# Side-chain replacements in a minibinder for NADH-quinone oxidoreductase subunit C

The target is NADH-quinone oxidoreductase subunit C from Bacillaceae.

Target sequence: MQFEYLTELHGTDFQTHMEVFLYLQSISRKRSLILKTKTDRDQPIVASVTSIWEGAMWPECEAYDLLGIRFEGHPNLHRIFLGEDWKGYPLRKDYKDENPLK

Starting binder sequence: MVIIIDDDERVEKLVIQMRKIRRIFYKRLARVPRSARGSRERLRIIREYARVRYELLEKYLNI

In silico complex, binder last:
């Protein structure tokens, strides 16, 4: 693959399914592209790309924390904004806050 | 499933804007105390972040 740089990674909830977007750049070819991969909302799992682009480390944790997407092979997948005991994933389109503190 | 899209200047502009808003929101989140009350404040910031991200995606990718 001739795309050396991952410039952005995020998840998106389309309500019927979820997708992970990878934004790639090739300096040598002066090209950019988006890779998209679909996953179910029930068990949203995709392969981690941290072994290819280390820059995926934090964005994959963000997607996990906020959307609940699991990244198989991630070395330290964990919630980085909300506590591990937080119920729910706020970037989901159907998110309802059922946590006890207000 | 992998879908490859070779795209134009709009994608580059989107990436710039997405990185900018991430930087802003990460800074705001870092200032919030790590407490039960802080988790509520983090949630408010995250919901605003979500709104802005979805608006950018619609603007540049029509999704």
């Amino acid at each position: 693959m001739q795309f050396e740089y991952l410039t952005e990674l995020h998840g998106t909830d389309f309500q019927t399914h979820m997708e992970v977007f990878l934004y790639l750049q090739s300096i040598s070819r002066k090209r950019s592209l988006i890779l998209k991969t679909k996953t179910d909302r029930d068990q949203p799992i995709v392969a981690s790309v941290t072994s290819i682009w280390e820059g995926a480390m934090w964005p994959e944790c963000e997607a996990y924390d906020l959307l609940g997407i699991r990244f198989e092979g991630h070395p330290n997948l964990h919630r980085i904004f909300l506590g591990e005991d937080w119920k729910g994933y706020p970037l989901r389109k159907d998110y309802k806050d059922e946590n006890p503190l207000k | 499933m992998v879908i490859i899209i070779d795209d134009d200047e709009r994608v580059e502009k989107l990436v710039i804007q997405m990185r900018k808003i991430r930087r802003i929101f990460y800074k705001r989140l870092a200032r919030v105390p790590r407490s039960a009350r802080g988790s509520r404040e983090r949630l408010r910031i995250i919901r605003e972040y979500a709104r802005v991200r979805y608006e950018l995606l619609e603007k540049y990718l029509n999704i």

All structures and binding effects described here are computed, and none has been measured.

## 1. Design L57Y

L57Y is predicted to improve binding over the starting design. In binder helix 2, leucine rests against target H10. Tyrosine keeps that contact, adds a hydrogen bond to H10 and reaches target F14, suggesting that a ring with a polar tip suits this site. This design becomes the baseline.

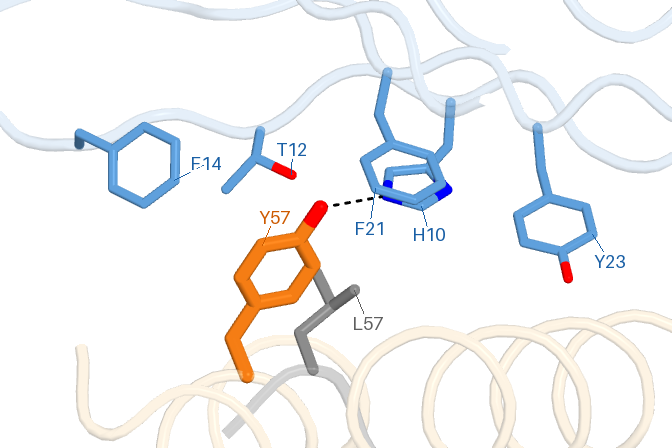
L57Y near target H10, F14 and F21, with the old side chain gray, the new one orange and target residues blue. These views use one predicted model apiece and draw its polar contacts as dashes; the text counts only contacts that most of the models share.

## 2. Design Y26L, R47A, Y54F

The calculation strongly disfavors Y26L, R47A and Y54F together. In helix 1, L26 retains contact with target F81 but cannot make tyrosine's hydrogen bonds to target W58 and E62. In helix 2, A47 gives up target P90 and Y95, while F54 loses the bond to the target L91 backbone and shifts toward T12 and F14. Each replacement removes hydrogen bonding, so any could contribute.

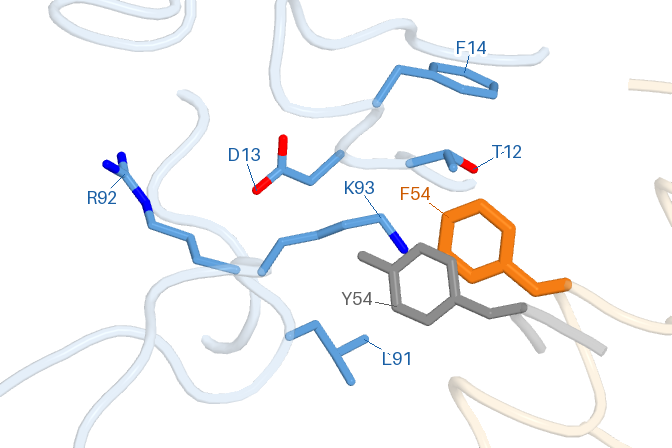
Y54F with target T12, D13, F14, L91 and K93.

## 3. Design E58M

With E58M, the binder is much less likely to bind, by the model. Neither side chain at this helix 2 position touches the target steadily. Binder V11 and V15 lose some contacts elsewhere, but nothing local explains the large effect.

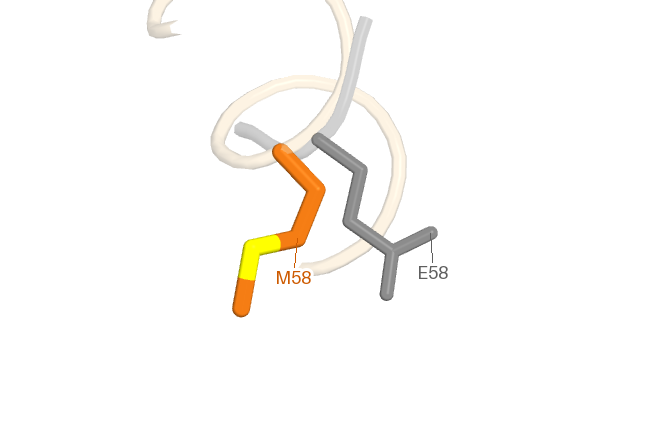
E58M, with the old binder laid onto the new pose and no target residue near enough to draw.

## 4. Design V11M, S39M, R40Y

V11M, S39M and R40Y together leave predicted binding essentially unchanged, and the baseline stays. M11 trades target Y23 for K36, and M39 adds target L82 to serine's contact with W86. Y40 gives up a salt bridge to target D97 and lies against K102. Gains and losses may offset one another.

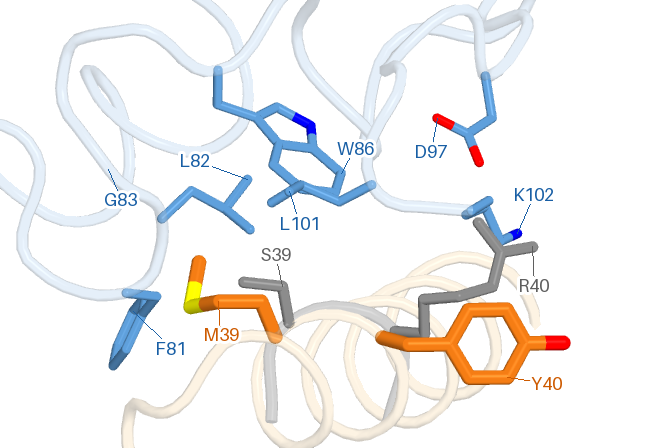
R40Y and S39M with target L82, W86, D97 and K102.

## 5. Design V11I

The predicted effect of V11I is neutral, and valine is retained. This helix 1 position still meets target Y23 and I34, though no longer F21. Either branched hydrophobic side chain appears adequate here.

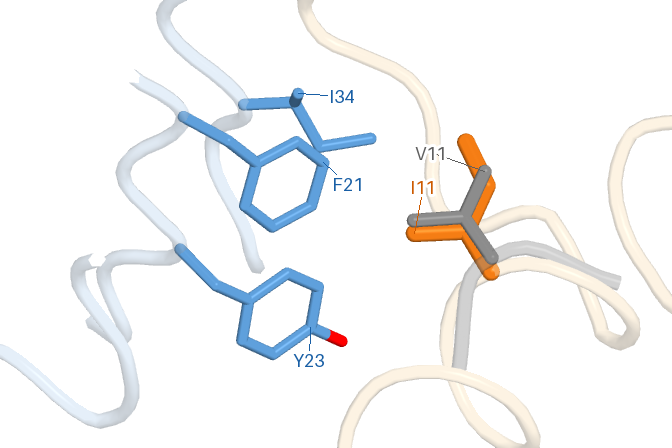
V11I beside target F21, Y23 and I34.

## 6. Design L29F, R53W, I63Y

L29F, R53W and I63Y are predicted to destabilize the complex greatly. F29 meets target F81 as leucine does, while the terminal Y63 leaves target F14 and only grazes K36. In helix 2, W53 hydrogen-bonds to target H10 and T12 but forfeits arginine's salt bridge to E62. The lost charge is a plausible cause, although this design does not isolate it.

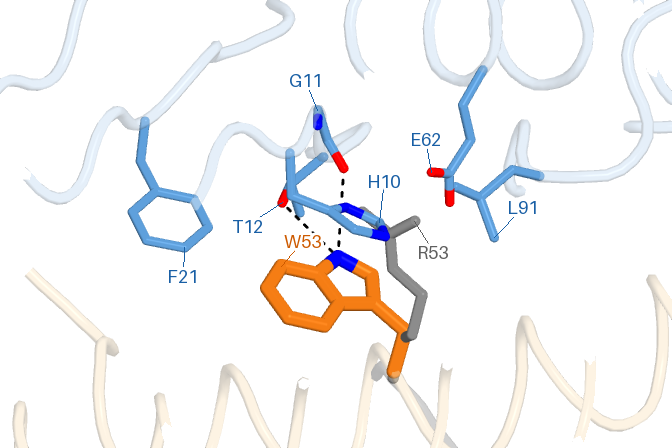
R53W with target H10, T12, F21 and E62.

## 7. Design D7E

D7E makes no appreciable difference to predicted binding and is not adopted. In the loop before helix 1, aspartate hydrogen-bonds to target Y23, whereas the longer glutamate bonds to the target S32 backbone. The exchange seems an even one.

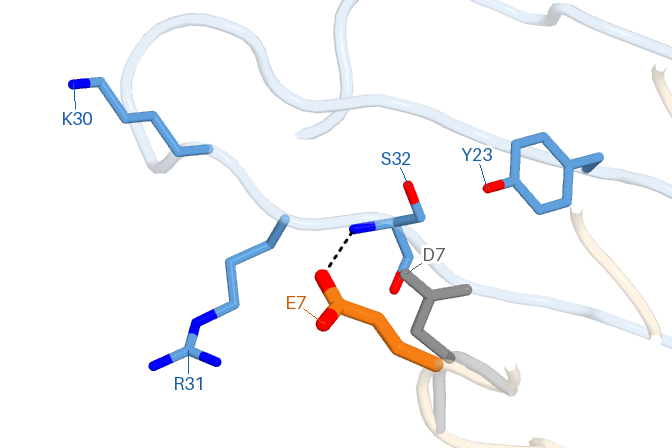
D7E near target Y23 and S32.

## 8. Design I5P

The calculation is indifferent to I5P, so the baseline holds. I5 in the binder's strand pairs with target I34 through the backbone. Proline, which lacks an amide hydrogen, loses that pairing and only brushes target L33. A new backbone bond between binder V2 and target K36 may compensate.

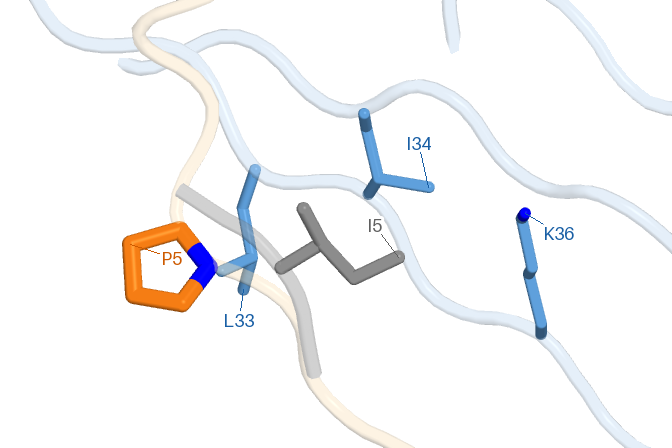
I5P alongside target L33, I34 and K36.

## 9. Design I46E

I46E is predicted to impair binding severely. Isoleucine in helix 2 sits among target L66, L82 and P90. With glutamate, the model finds no reliable arrangement of the complex, so new contacts cannot be assigned. Burying a charge in this nonpolar patch is probably costly.

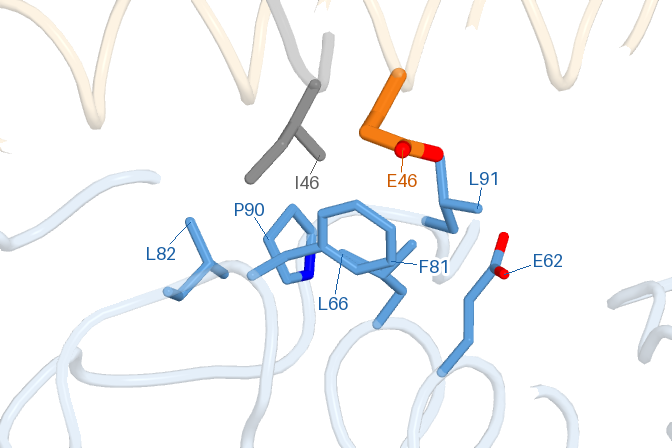
I46E with target L66, L82 and P90.

## 10. Design R53L

For R53L, the predicted effect is strongly negative. Leucine keeps contact with target L91 but loses H10, the hydrogen bond to the G11 backbone and the salt bridge to E62. Together with design 6, this suggests that the position needs arginine's reach and positive charge.

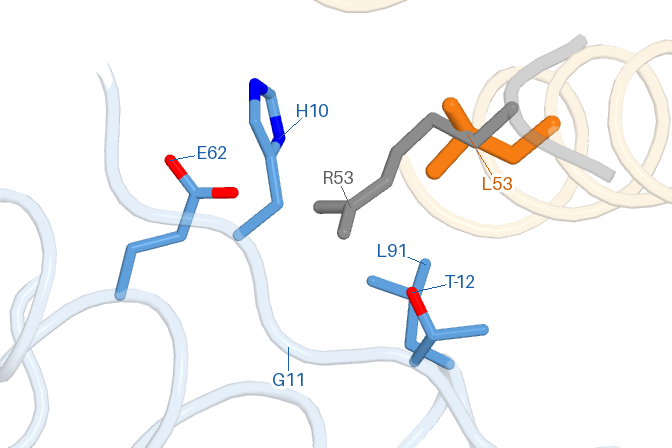
R53L with target H10, G11, E62 and L91.

## 11. Design L29S

With L29S, the binder is about as likely to bind as the baseline, by the model, and leucine stays. Serine still touches target F81 from helix 1, so a large hydrophobic side chain seems unnecessary here.

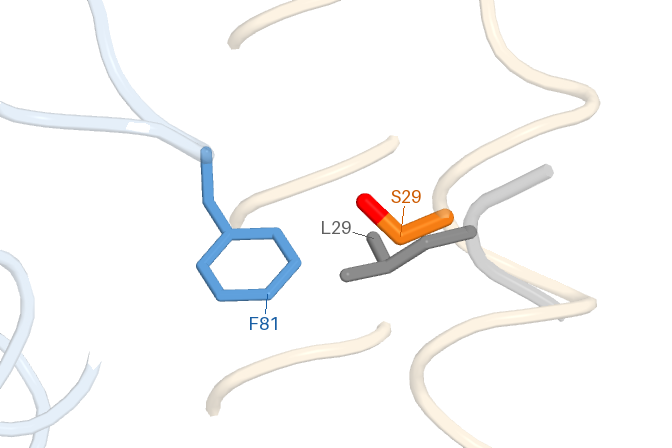
L29S next to target F81.

## 12. Design R22K, A36G, R42K

R22K, A36G and R42K are jointly disfavored by the calculation. In helix 1, K22 preserves the salt bridges to target E8 and E62 but loses the bond to the L9 backbone. K42 still bonds to the target F81 backbone, and position 36 has no lasting target contact either way. Lysine's more limited hydrogen bonding or glycine's weakening of helix 2 could be responsible.

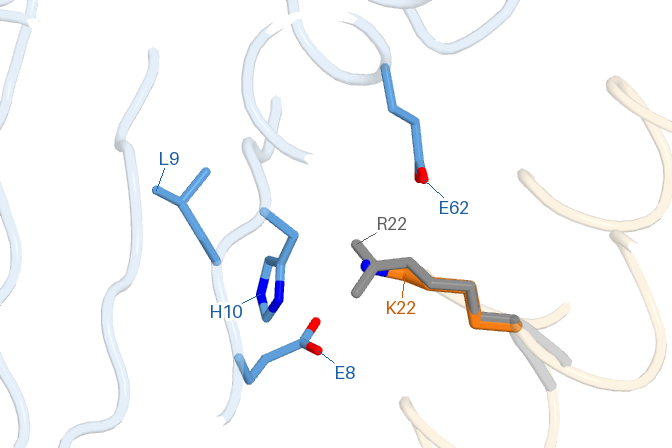
R22K with target E8, L9 and E62.

## 13. Design I3H, I5Y, S39Y

I3H, I5Y and S39Y are predicted to stabilize the complex. In the binder's strand, H3 and Y5 preserve backbone pairing with target K36 and I34, and Y5 also lies against K36. In helix 2, serine touches only target W86, whereas Y39 also covers L82 and G83 and hydrogen-bonds to the G83 backbone. Broader coverage may explain the gain, though the credit cannot be divided. All three replacements enter the baseline.

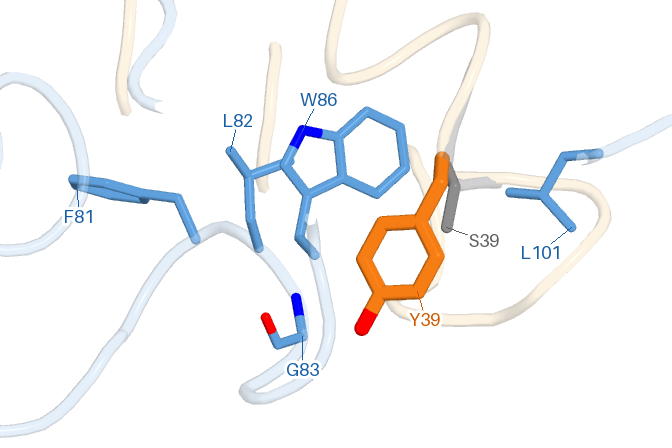
S39Y with target L82, G83 and W86.

## 14. Design Y57F

Y57F makes the binder far less likely to bind, by the model. Without the hydroxyl, the ring loses its hydrogen bond to target H10 and moves from H10 and F14 to F21 and Y23, which binder V11 no longer contacts. Leucine is also less favored than tyrosine in design 1, so the hydroxyl probably matters, perhaps by anchoring the ring.

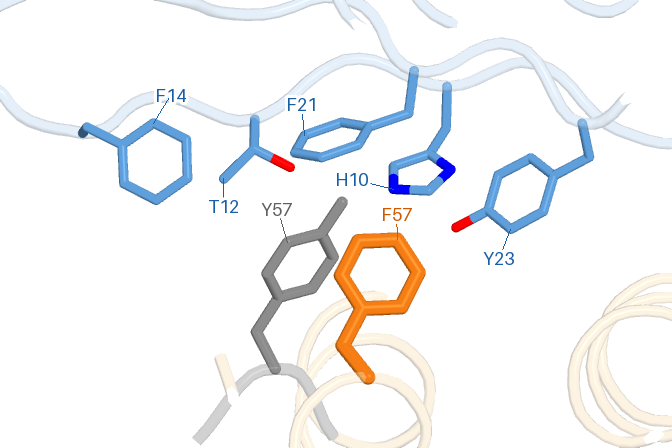
Y57F with target H10, F14, F21 and Y23.

## 15. Design A50G

The predicted effect of A50G is negative. Alanine's methyl group rests against target L91, which glycine scarcely reaches. Nearby in helix 2, binder R53 and Y54 lose their interactions with L91, and Y57 loses its bond to target H10. The methyl may both fill space and steady the helix.

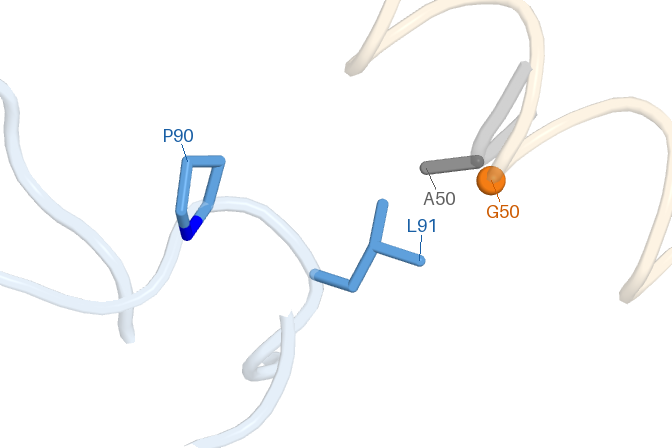
A50G beside target P90 and L91.

## 16. Design V2N, D6E, R42K

Together, V2N, D6E and R42K are predicted to impair binding. In the strand, marginal contacts give way to a hydrogen bond from N2 to target T37 and a salt bridge from E6 to target R31. K42 keeps its bond to the target F81 backbone, but binder R34 and Y39 lose their bonds to target L82 and G83. R42K also appears in design 12, making it a suspect, though it is never tested alone.

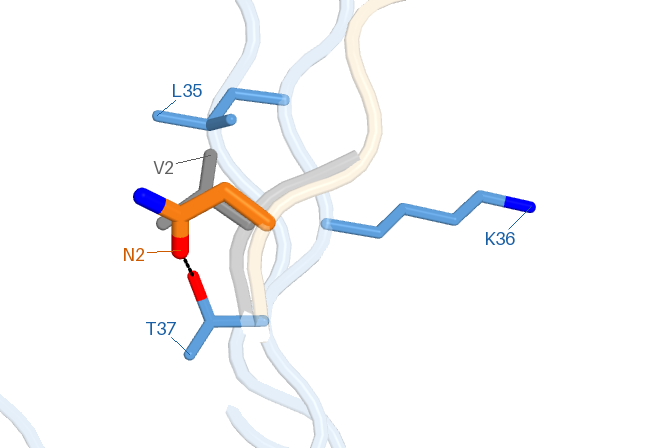
V2N near target L35, K36 and T37.

## 17. Design D6E, V11I, M18L

D6E, V11I and M18L are strongly disfavored by the calculation. E6 only skims target R31 and S32, I11 again loses target F21, and L18 in helix 1 turns methionine's contact with target H10 into a glancing one. V11I alone is neutral on the earlier baseline, which points tentatively to the other replacements or to the combination.

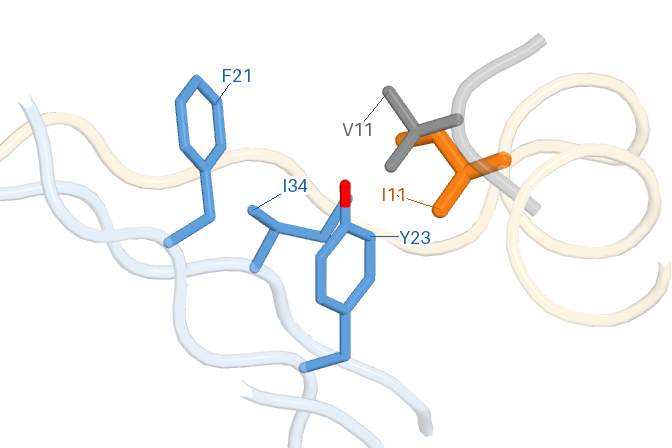
V11I with target F21, Y23 and I34.

## What the predictions favor

The best design overall is design 13, which carries I3H, I5Y, S39Y and L57Y. It is predicted to bind far better than the starting design, with a confidently modelled interface.

Final binder sequence: MVHIYDDDERVEKLVIQMRKIRRIFYKRLARVPRSARGYRERLRIIREYARVRYELYEKYLNI

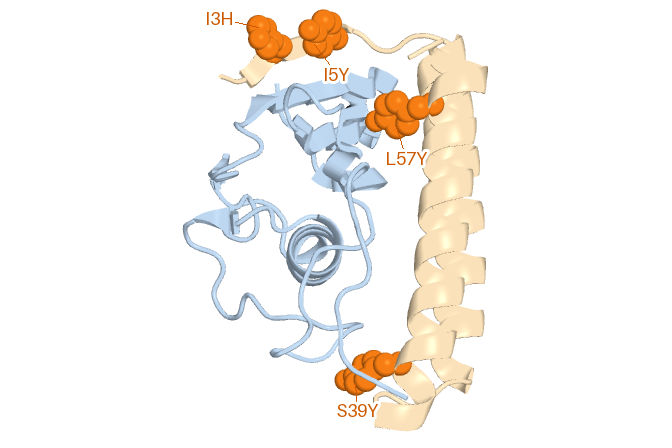
The final complex, with the target pale blue, the binder pale orange and side chains that differ from the start as orange spheres.

The predictions favor a binder whose helix 2 combines hydrophobic packing with well-placed polar groups. Single replacements support nonpolar I46 against target L66, L82 and P90, and the methyl of A50 against target L91. They also support positively charged R53 at target E62 and the hydroxyl-bearing ring of Y57 at target H10.

Grouped replacements give weaker support to binder R22 and Y26 near target E62, R42, R47 and Y54 bonding to the target backbone, and Y39 covering target L82, G83 and W86. The binder's strand adds backbone pairing along target I34, K36 and K38. Binder positions 5, 7, 11 and 29 tolerate some variation.

The calculations argue against a negative charge at binder position 46, glycine at 50, an uncharged side chain at 53 and loss of the hydroxyl at 57. They also disfavor methionine in place of binder E58, so a position without steady target contact is not necessarily free to change.